# Nanobody design against an Actinomyces glyoxalase/fosfomycin resistance/dioxygenase domain-containing protein

Target sequence (possibly a single domain): MKADLSAYITFEGRAREALEHYQTALGGKVLIETFRKWGIPTAPGHEDDVVYGVLRTDDGFVLRVKDRASDEEPVEQGTAWALCLNGEEAERLTACWNALTEGATIIEPLQEMPWGDLNGALIDAFGIRWSVNIGSSE

Starting nanobody, numbered sequentially like the target: QWQLVESGGGLVQAGGSLRLSCTASGFTFSRYTMGWYRQTAGNEREWVAFIDRKGAINYADSVKGRFTISRDNAKNTVYLQMNSLKPEDTAVYYCATVRLGGPPSRSWGQGTPVTVSS

Structure prediction before any mutation:
Amino acid sequence: MKADLSAYITFEGRAREALEHYQTALGGKVLIETFRKWGIPTAPGHEDDVVYGVLRTDDGFVLRVKDRASDEEPVEQGTAWALCLNGEEAERLTACWNALTEGATIIEPLQEMPWGDLNGALIDAFGIRWSVNIGSSE
Amino acid sequence: QWQLVESGGGLVQAGGSLRLSCTASGFTFSRYTMGWYRQTAGNEREWVAFIDRKGAINYADSVKGRFTISRDNAKNTVYLQMNSLKPEDTAVYYCATVRLGGPPSRSWGQGTPVTVSS
Repeated sequence: MKADLSAYITFEGRAREALEHYQTALGGKVLIETFRKWGIPTAPGHEDDVVYGVLRTDDGFVLRVKDRASDEEPVEQGTAWALCLNGEEAERLTACWNALTEGATIIEPLQEMPWGDLNGALIDAFGIRWSVNIGSSE
Repeated sequence: QWQLVESGGGLVQAGGSLRLSCTASGFTFSRYTMGWYRQTAGNEREWVAFIDRKGAINYADSVKGRFTISRDNAKNTVYLQMNSLKPEDTAVYYCATVRLGGPPSRSWGQGTPVTVSS
């Protein structure tokens, strides 16, 4: 199997919801494995949380997610990184942006920059930072 | 190079007890969730009990209250104390670990047969 590289994001019980949100925004297919299926101990009510989840988009992007296991450290979201969605397909990428804005905090609205690109930044409903850039044909 | 070796199986009358042991080698035992599966004739293996690296435990409903899982990290050993055994507990019992990080997968021992006679 060819190597790939992706974000692998840990959530506090919301990984399924996040992955489905990203599937809506980006398209593609999801695979979800649960703590219950694998017998891994959880706090009561968390048995169906995600021990491993992956979204594979039609464009070949991969996002991996999981929920924090009870024996892991609490999640701390930093400011050092963001997911970057970049391309030239304006209608499609604008639709991705619009879907990502559901429940998000807008840092910079998606707007034309002096060099002609559309650019925006947000923190999504799950606390993940995104940057979206749409290159111009100009 | 991972190895899991079960012991302690055998024949026991209903209501009796057995203690299974599983000794691990070839990996850092204390960092993994360890547990037991069992397989009855003609069926798929089913998980029975797991214990994580901080000692949290999950039991299948069919064994809860009768079986106790424990681990000894110094001896690289996981135990299953099986009390109040029933004929339906008859199975081959497998020591297992779940490998995480990538797609989840399992590693198994060779199994130890347990027969509970009425």

All structures and binding changes here come from computational prediction, and none is measured.

## Round 1: Val98Ile

Val98Ile leaves predicted affinity about the same. The longer CDR3 side chain keeps its contact with target Trp38 and also reaches Ile40, but this brings no clear benefit. The starting design remains the current lead.

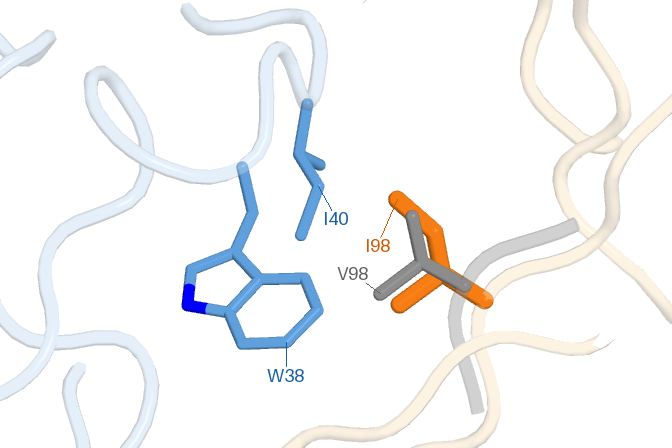
Val98Ile beside target Trp38 and Ile40, with the old side chain gray, the new one orange and target residues blue. Here and below, any dashes link polar atoms that lie close in one sampled model; only those that persist from model to model count as bonds in the text.

## Round 2: Ile57Glu/Val98Tyr/Pro103Ile

With Ile57Glu/Val98Tyr/Pro103Ile, the modelled interaction gets weaker. In CDR2, Glu57 gives up a faint contact with target Pro41. In CDR3, Tyr98 adds target Ile40 and Ile103 adds target Arg64. The pose shifts, and binder Arg53 loses its salt bridge to target Asp71, which may outweigh new polar contacts elsewhere. No single change can be blamed.

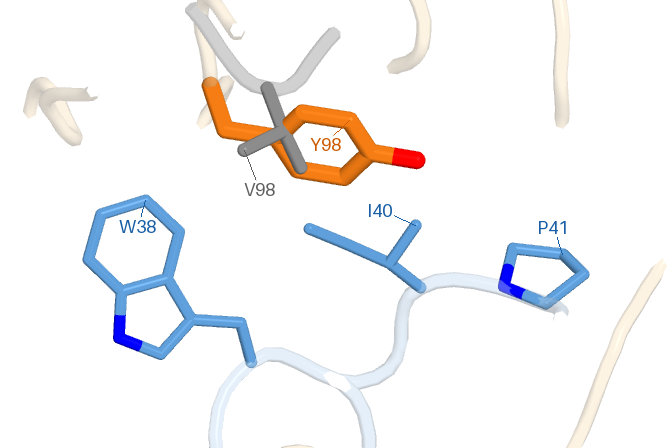
Val98Tyr with target Trp38, Ile40 and Pro41.

## Round 3: Val98Ile/Pro103Leu

Val98Ile/Pro103Leu is predicted to bind better and becomes the current lead. Ile98 again spans target Trp38 and Ile40, while Leu103 lies against target Tyr8 as well as Tyr52. Binder Leu100 gains a backbone hydrogen bond to target Lys66, and framework Trp47 meets target Trp38. Since Val98Ile alone is neutral, Leu103 probably matters, by itself or together with Ile98, perhaps because removing proline lets CDR3 settle differently.

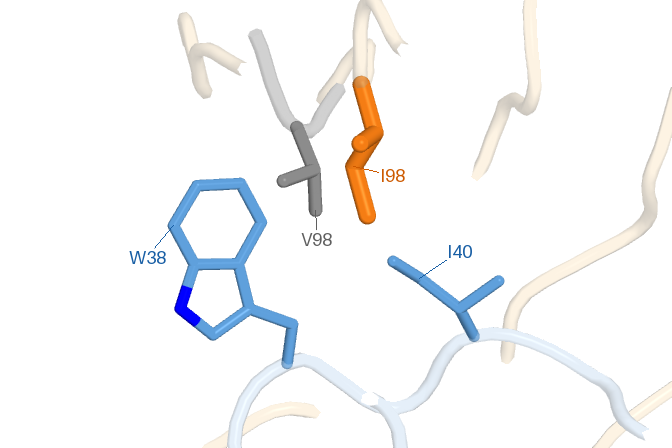
Val98Ile next to target Trp38 and Ile40.

## Round 4: Pro104Ile

Predicted affinity decreases with Pro104Ile. Either residue at this CDR3 position contacts target Trp38, Val51 and Tyr52, but binder Trp47 loses its hydrogen bond to the backbone of target Arg36. Proline's ring may hold the loop in a shape that seats the wider interface.

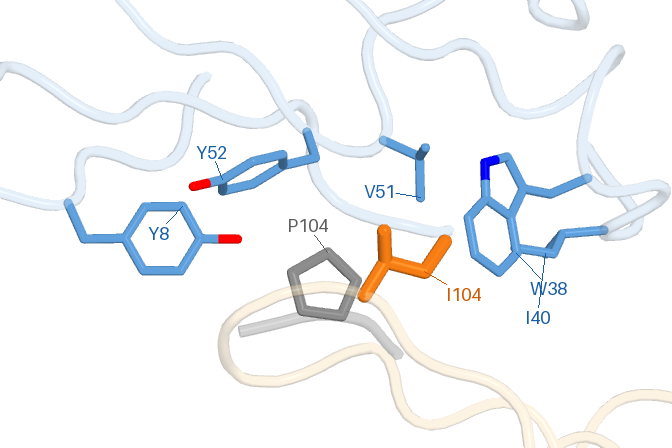
Pro104Ile among target Tyr8, Trp38, Ile40, Val51 and Tyr52.

## Round 5: Ala56Asn/Ile57Val

Ala56Asn/Ile57Val makes little difference to predicted binding and is not kept. Both CDR2 positions only graze target Pro41, before and after, and Asn56 also brushes target Ser70. Such peripheral contacts probably contribute little.

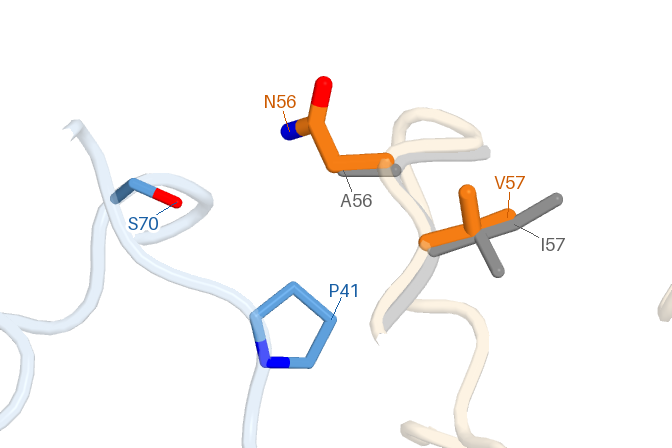
Ala56Asn/Ile57Val near target Pro41 and Ser70.

## Round 6: Leu103Ile

The modelled interaction holds steady with Leu103Ile, and the current lead stays. The side chain remains against target Tyr52 while trading target Tyr8 for Arg64. Either aliphatic shape seems to suit this aromatic surface.

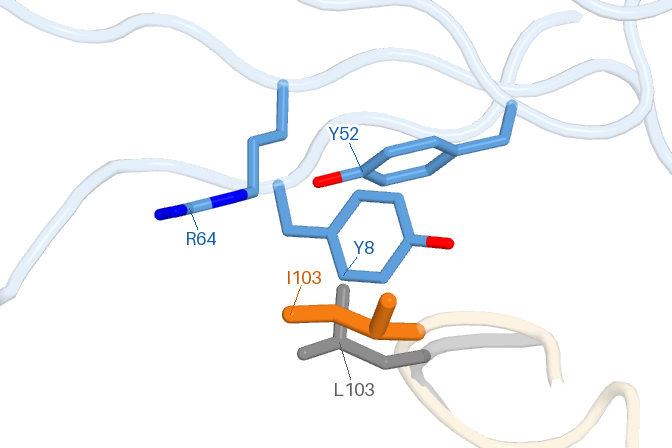
Leu103Ile with target Tyr8, Tyr52 and Arg64.

## Round 7: Thr33Leu

Thr33Leu increases predicted affinity and is carried forward. In CDR1, threonine only skims target Pro41 and Asp71, whereas leucine rests against target Ile40. Pairing these nonpolar side chains plausibly explains the gain, even though binder Leu100 leaves Ile40. A new salt bridge from binder Arg53 to target Glu72 may also help.

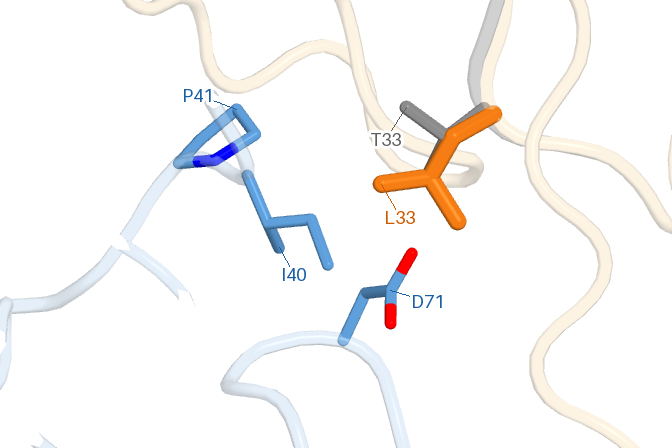
Thr33Leu beside target Ile40, Pro41 and Asp71.

## Round 8: Pro104Val/Arg106Ile

Pro104Val/Arg106Ile is predicted to bind far worse. In CDR3, Val104 keeps target Trp38 and Val51 but loses Tyr52, while Ile106 contacts Trp38 as arginine does. Losing the tyrosine contact and proline's rigidity could both matter, but the two changes are not separated here.

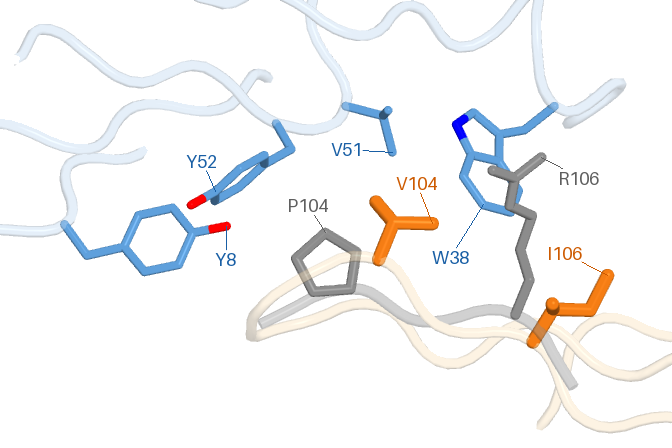
Pro104Val/Arg106Ile with target Tyr8, Trp38, Val51 and Tyr52.

## Round 9: Phe50Tyr/Pro104Leu

With Phe50Tyr/Pro104Leu, predicted affinity decreases sharply. Tyr50 in CDR2 keeps target Gly39 and adds Pro41, and Leu104 adds target Glu33. However, binder Leu100 loses its backbone hydrogen bond to target Lys66. This fits a loop-shaping role for Pro104, although Tyr50 may share the cost.

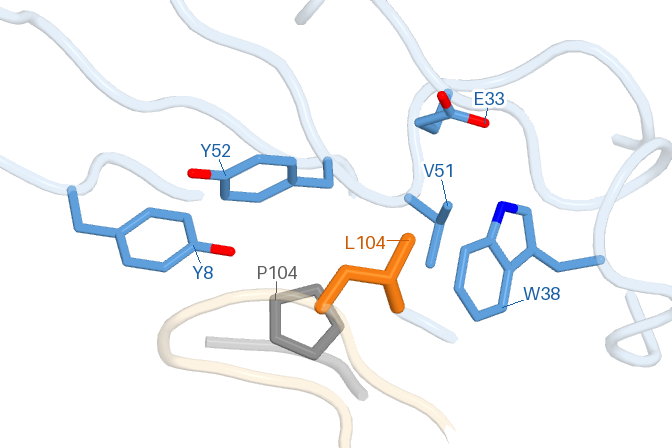
Pro104Leu among target Tyr8, Glu33, Trp38, Val51 and Tyr52.

## Round 10: Leu33Ile/Leu103Pro

Leu33Ile/Leu103Pro weakens the modelled interaction. Ile33 still meets target Ile40, but Pro103 loses target Tyr8 and retains only Tyr52. Binder Trp47 lets go of target Arg36 and Trp38, and binder Leu100 of target Lys66. This undoes several gains of round 3, which casts suspicion on the proline.

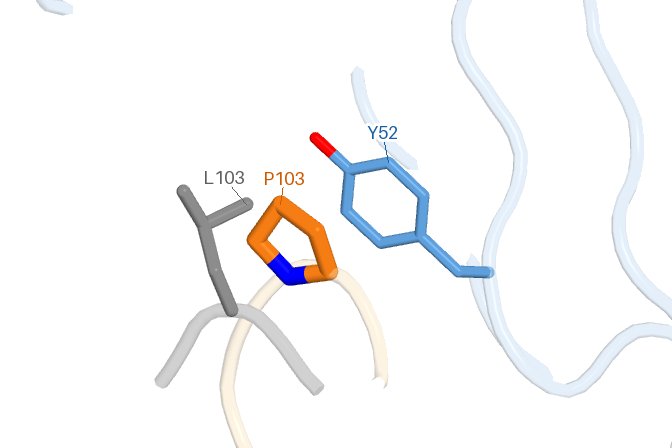
Leu103Pro at target Tyr52, with the old binder laid onto the new pose.

## Round 11: Leu33Phe

The Leu33Phe variant is predicted to bind worse. Phenylalanine keeps target Ile40 and extends to Pro41 and Asp71. The added contacts do not explain the decline, though a bulky nonpolar ring may sit poorly beside a charged aspartate.

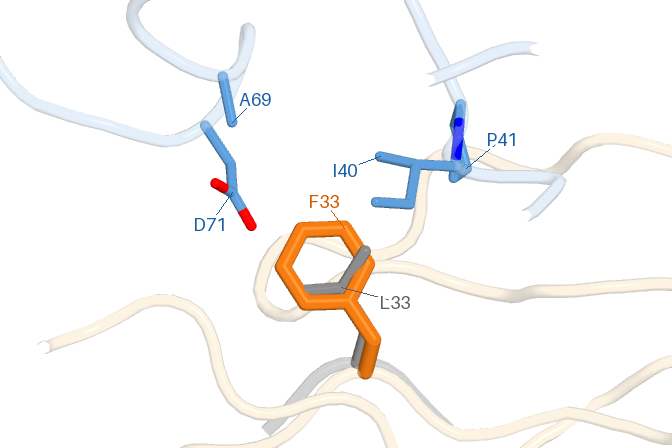
Leu33Phe with target Ile40, Pro41, Ala69 and Asp71.

## Round 12: Leu33Ile/Ile57Thr/Leu103Pro

The modelled interaction gets much weaker with Leu33Ile/Ile57Thr/Leu103Pro. The losses of round 10 recur at binder positions 47, 100 and 103. Thr57, like isoleucine, makes only glancing contact with target Pro41, so the contacts do not explain the steeper drop.

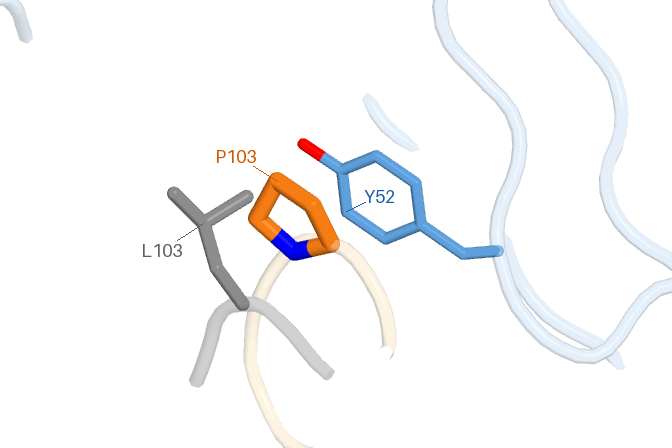
Leu103Pro beside target Tyr52, with the old binder superimposed on the new pose.

## Round 13: Arg106Pro

Arg106Pro decreases predicted affinity. Proline still touches target Trp38, but CDR3 contacts rearrange: binder Leu100 loses its bond to target Lys66, and binder Pro104 leaves target Tyr52. New contacts with target Tyr8 and Glu33 apparently fail to compensate. Proline may constrain the backbone unfavorably here.

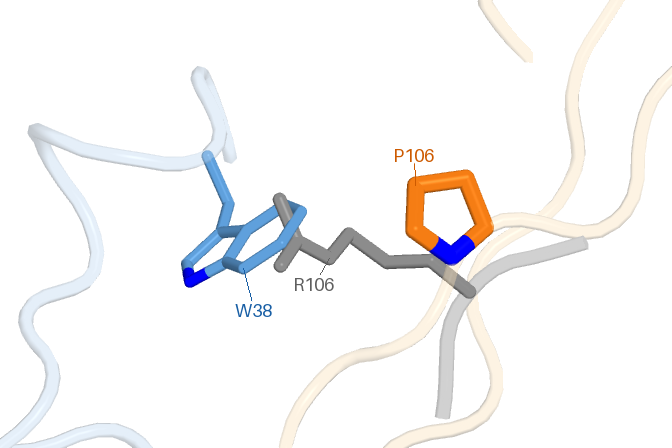
Arg106Pro next to target Trp38.

## Round 14: Arg31Ser/Ile57Ala/Gly101Asp

Predicted affinity increases with Arg31Ser/Ile57Ala/Gly101Asp, and all three changes enter the current lead. Position 31 in CDR1 has no lasting target contact either way, and Ala57 stays at the fringe of target Pro41. In CDR3, Asp101 replaces a glycine without a stable partner and lies near target Glu72, a normally repulsive pairing. These contacts do not account for the gain, and no change can be credited alone.

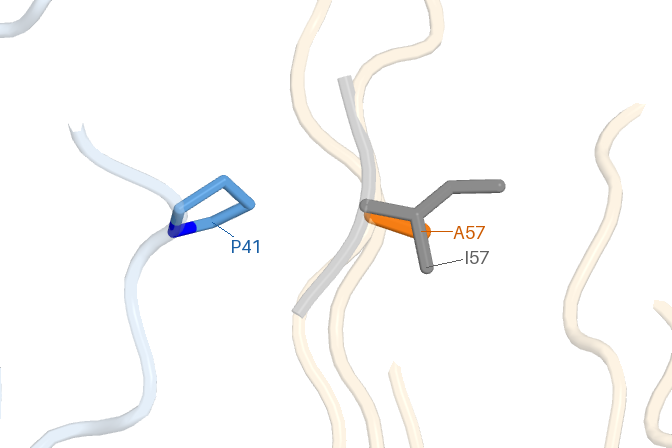
Ile57Ala near target Pro41.

## Round 15: Ile51Arg/Ala57Arg

Ile51Arg/Ala57Arg is predicted to bind worse. Both CDR2 arginines merely brush target Pro41, a new contact for position 51, and neither finds a salt bridge. Binder Tyr37 gains a hydrogen bond to the backbone of target Trp38. The contacts leave the loss unexplained, although replacing a nonpolar residue with a charged one might unsettle CDR2.

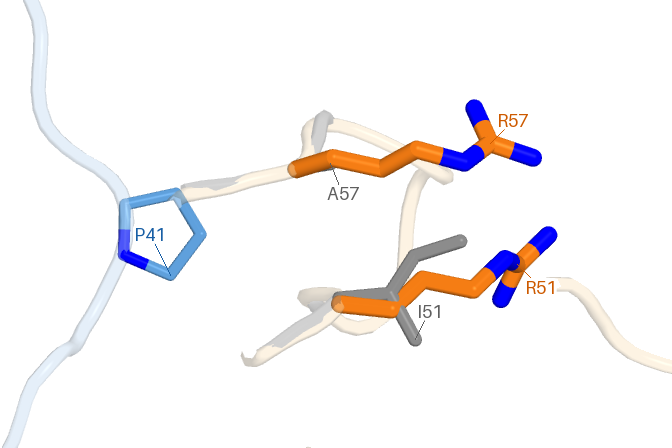
Ile51Arg/Ala57Arg with target Pro41.

## Round 16: Leu33Tyr/Ala57Leu/Asn58Thr

Leu33Tyr/Ala57Leu/Asn58Thr greatly weakens the modelled interaction. Tyr33 keeps target Ile40 and hydrogen-bonds to Asp71, while Leu57 has no consistent partner. In CDR2, Thr58 stays against target Pro41 but lacks asparagine's hydrogen bond to the backbone of target Gly39. That loss and the aromatic bulk at position 33 are both plausible causes.

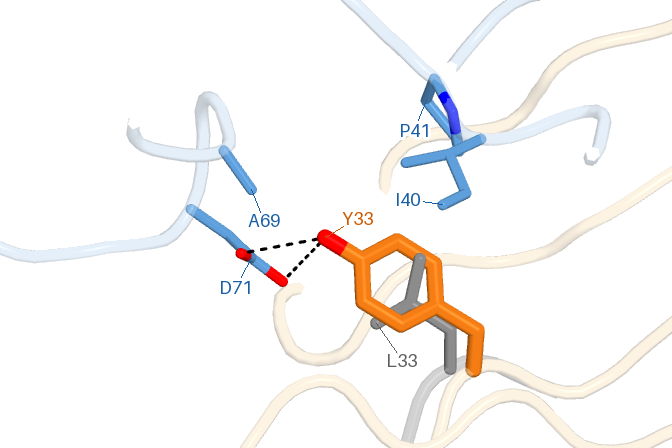
Leu33Tyr among target Ile40, Pro41, Ala69 and Asp71.

## Round 17: Leu103Pro

Leu103Pro alone causes a large decrease in predicted affinity. Both residues contact target Tyr52, but binder Trp47 again loses target Arg36 and Trp38, and binder Asp52 loses target Pro41. A new salt bridge from binder Lys54 to target Glu73 does not rescue it. Proline here seems to act indirectly, by altering how the nanobody sits.

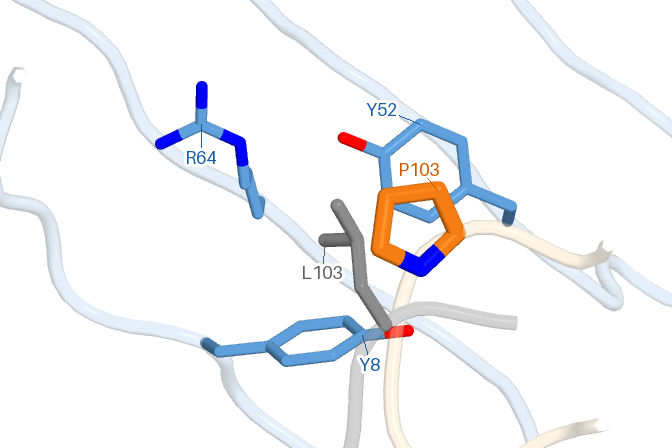
Leu103Pro with target Tyr8, Tyr52 and Arg64.

## Arg31Ser/Thr33Leu/Ile57Ala/Val98Ile/Gly101Asp/Pro103Leu

The best design is the lead from round 14, which also carries the changes of rounds 3 and 7. It is predicted to bind far better than the start, and its interface is modelled with confidence.

Final sequence: QWQLVESGGGLVQAGGSLRLSCTASGFTFSSYLMGWYRQTAGNEREWVAFIDRKGAANYADSVKGRFTISRDNAKNTVYLQMNSLKPEDTAVYYCATIRLDGLPSRSWGQGTPVTVSS

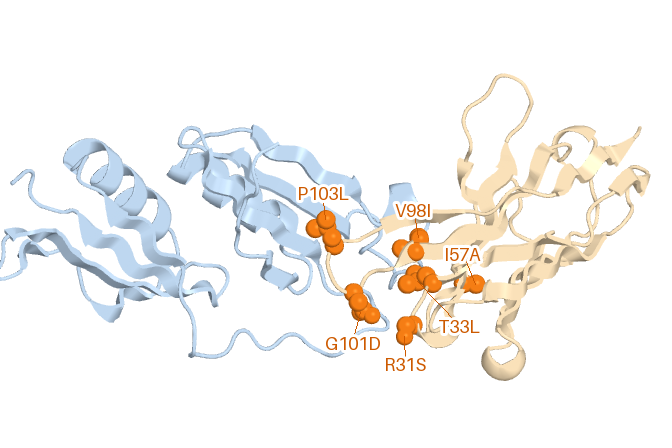
The final complex, with the target pale blue, the binder pale orange and side chains that differ from the start as orange spheres.

## What the predictions favor

The predictions favor nonpolar cover over the target stretch from Trp38 to Pro41, supplied by binder Leu33, Trp47, Phe50 and Ile98. Against target Tyr52, they favor leucine or isoleucine at binder position 103, followed by proline at 104.

Polar contacts surround this patch. Binder Trp47 and Asn58 hydrogen-bond to the target backbone, the CDR3 backbone bonds to target Tyr8 and Lys66, and binder Arg53 pairs with target Asp71 and Glu72. Trp47 and Arg53 are never varied, so their value is inferred from contacts.

On the binder, the predictions argue against proline at 103 or 106, replacing Pro104, and aromatic bulk at 33. Less certainly, they disfavor losing Asn58 or placing arginines at 51 and 57. Extra side-chain contacts alone are a poor guide, since several variants gain them and are still predicted to bind worse.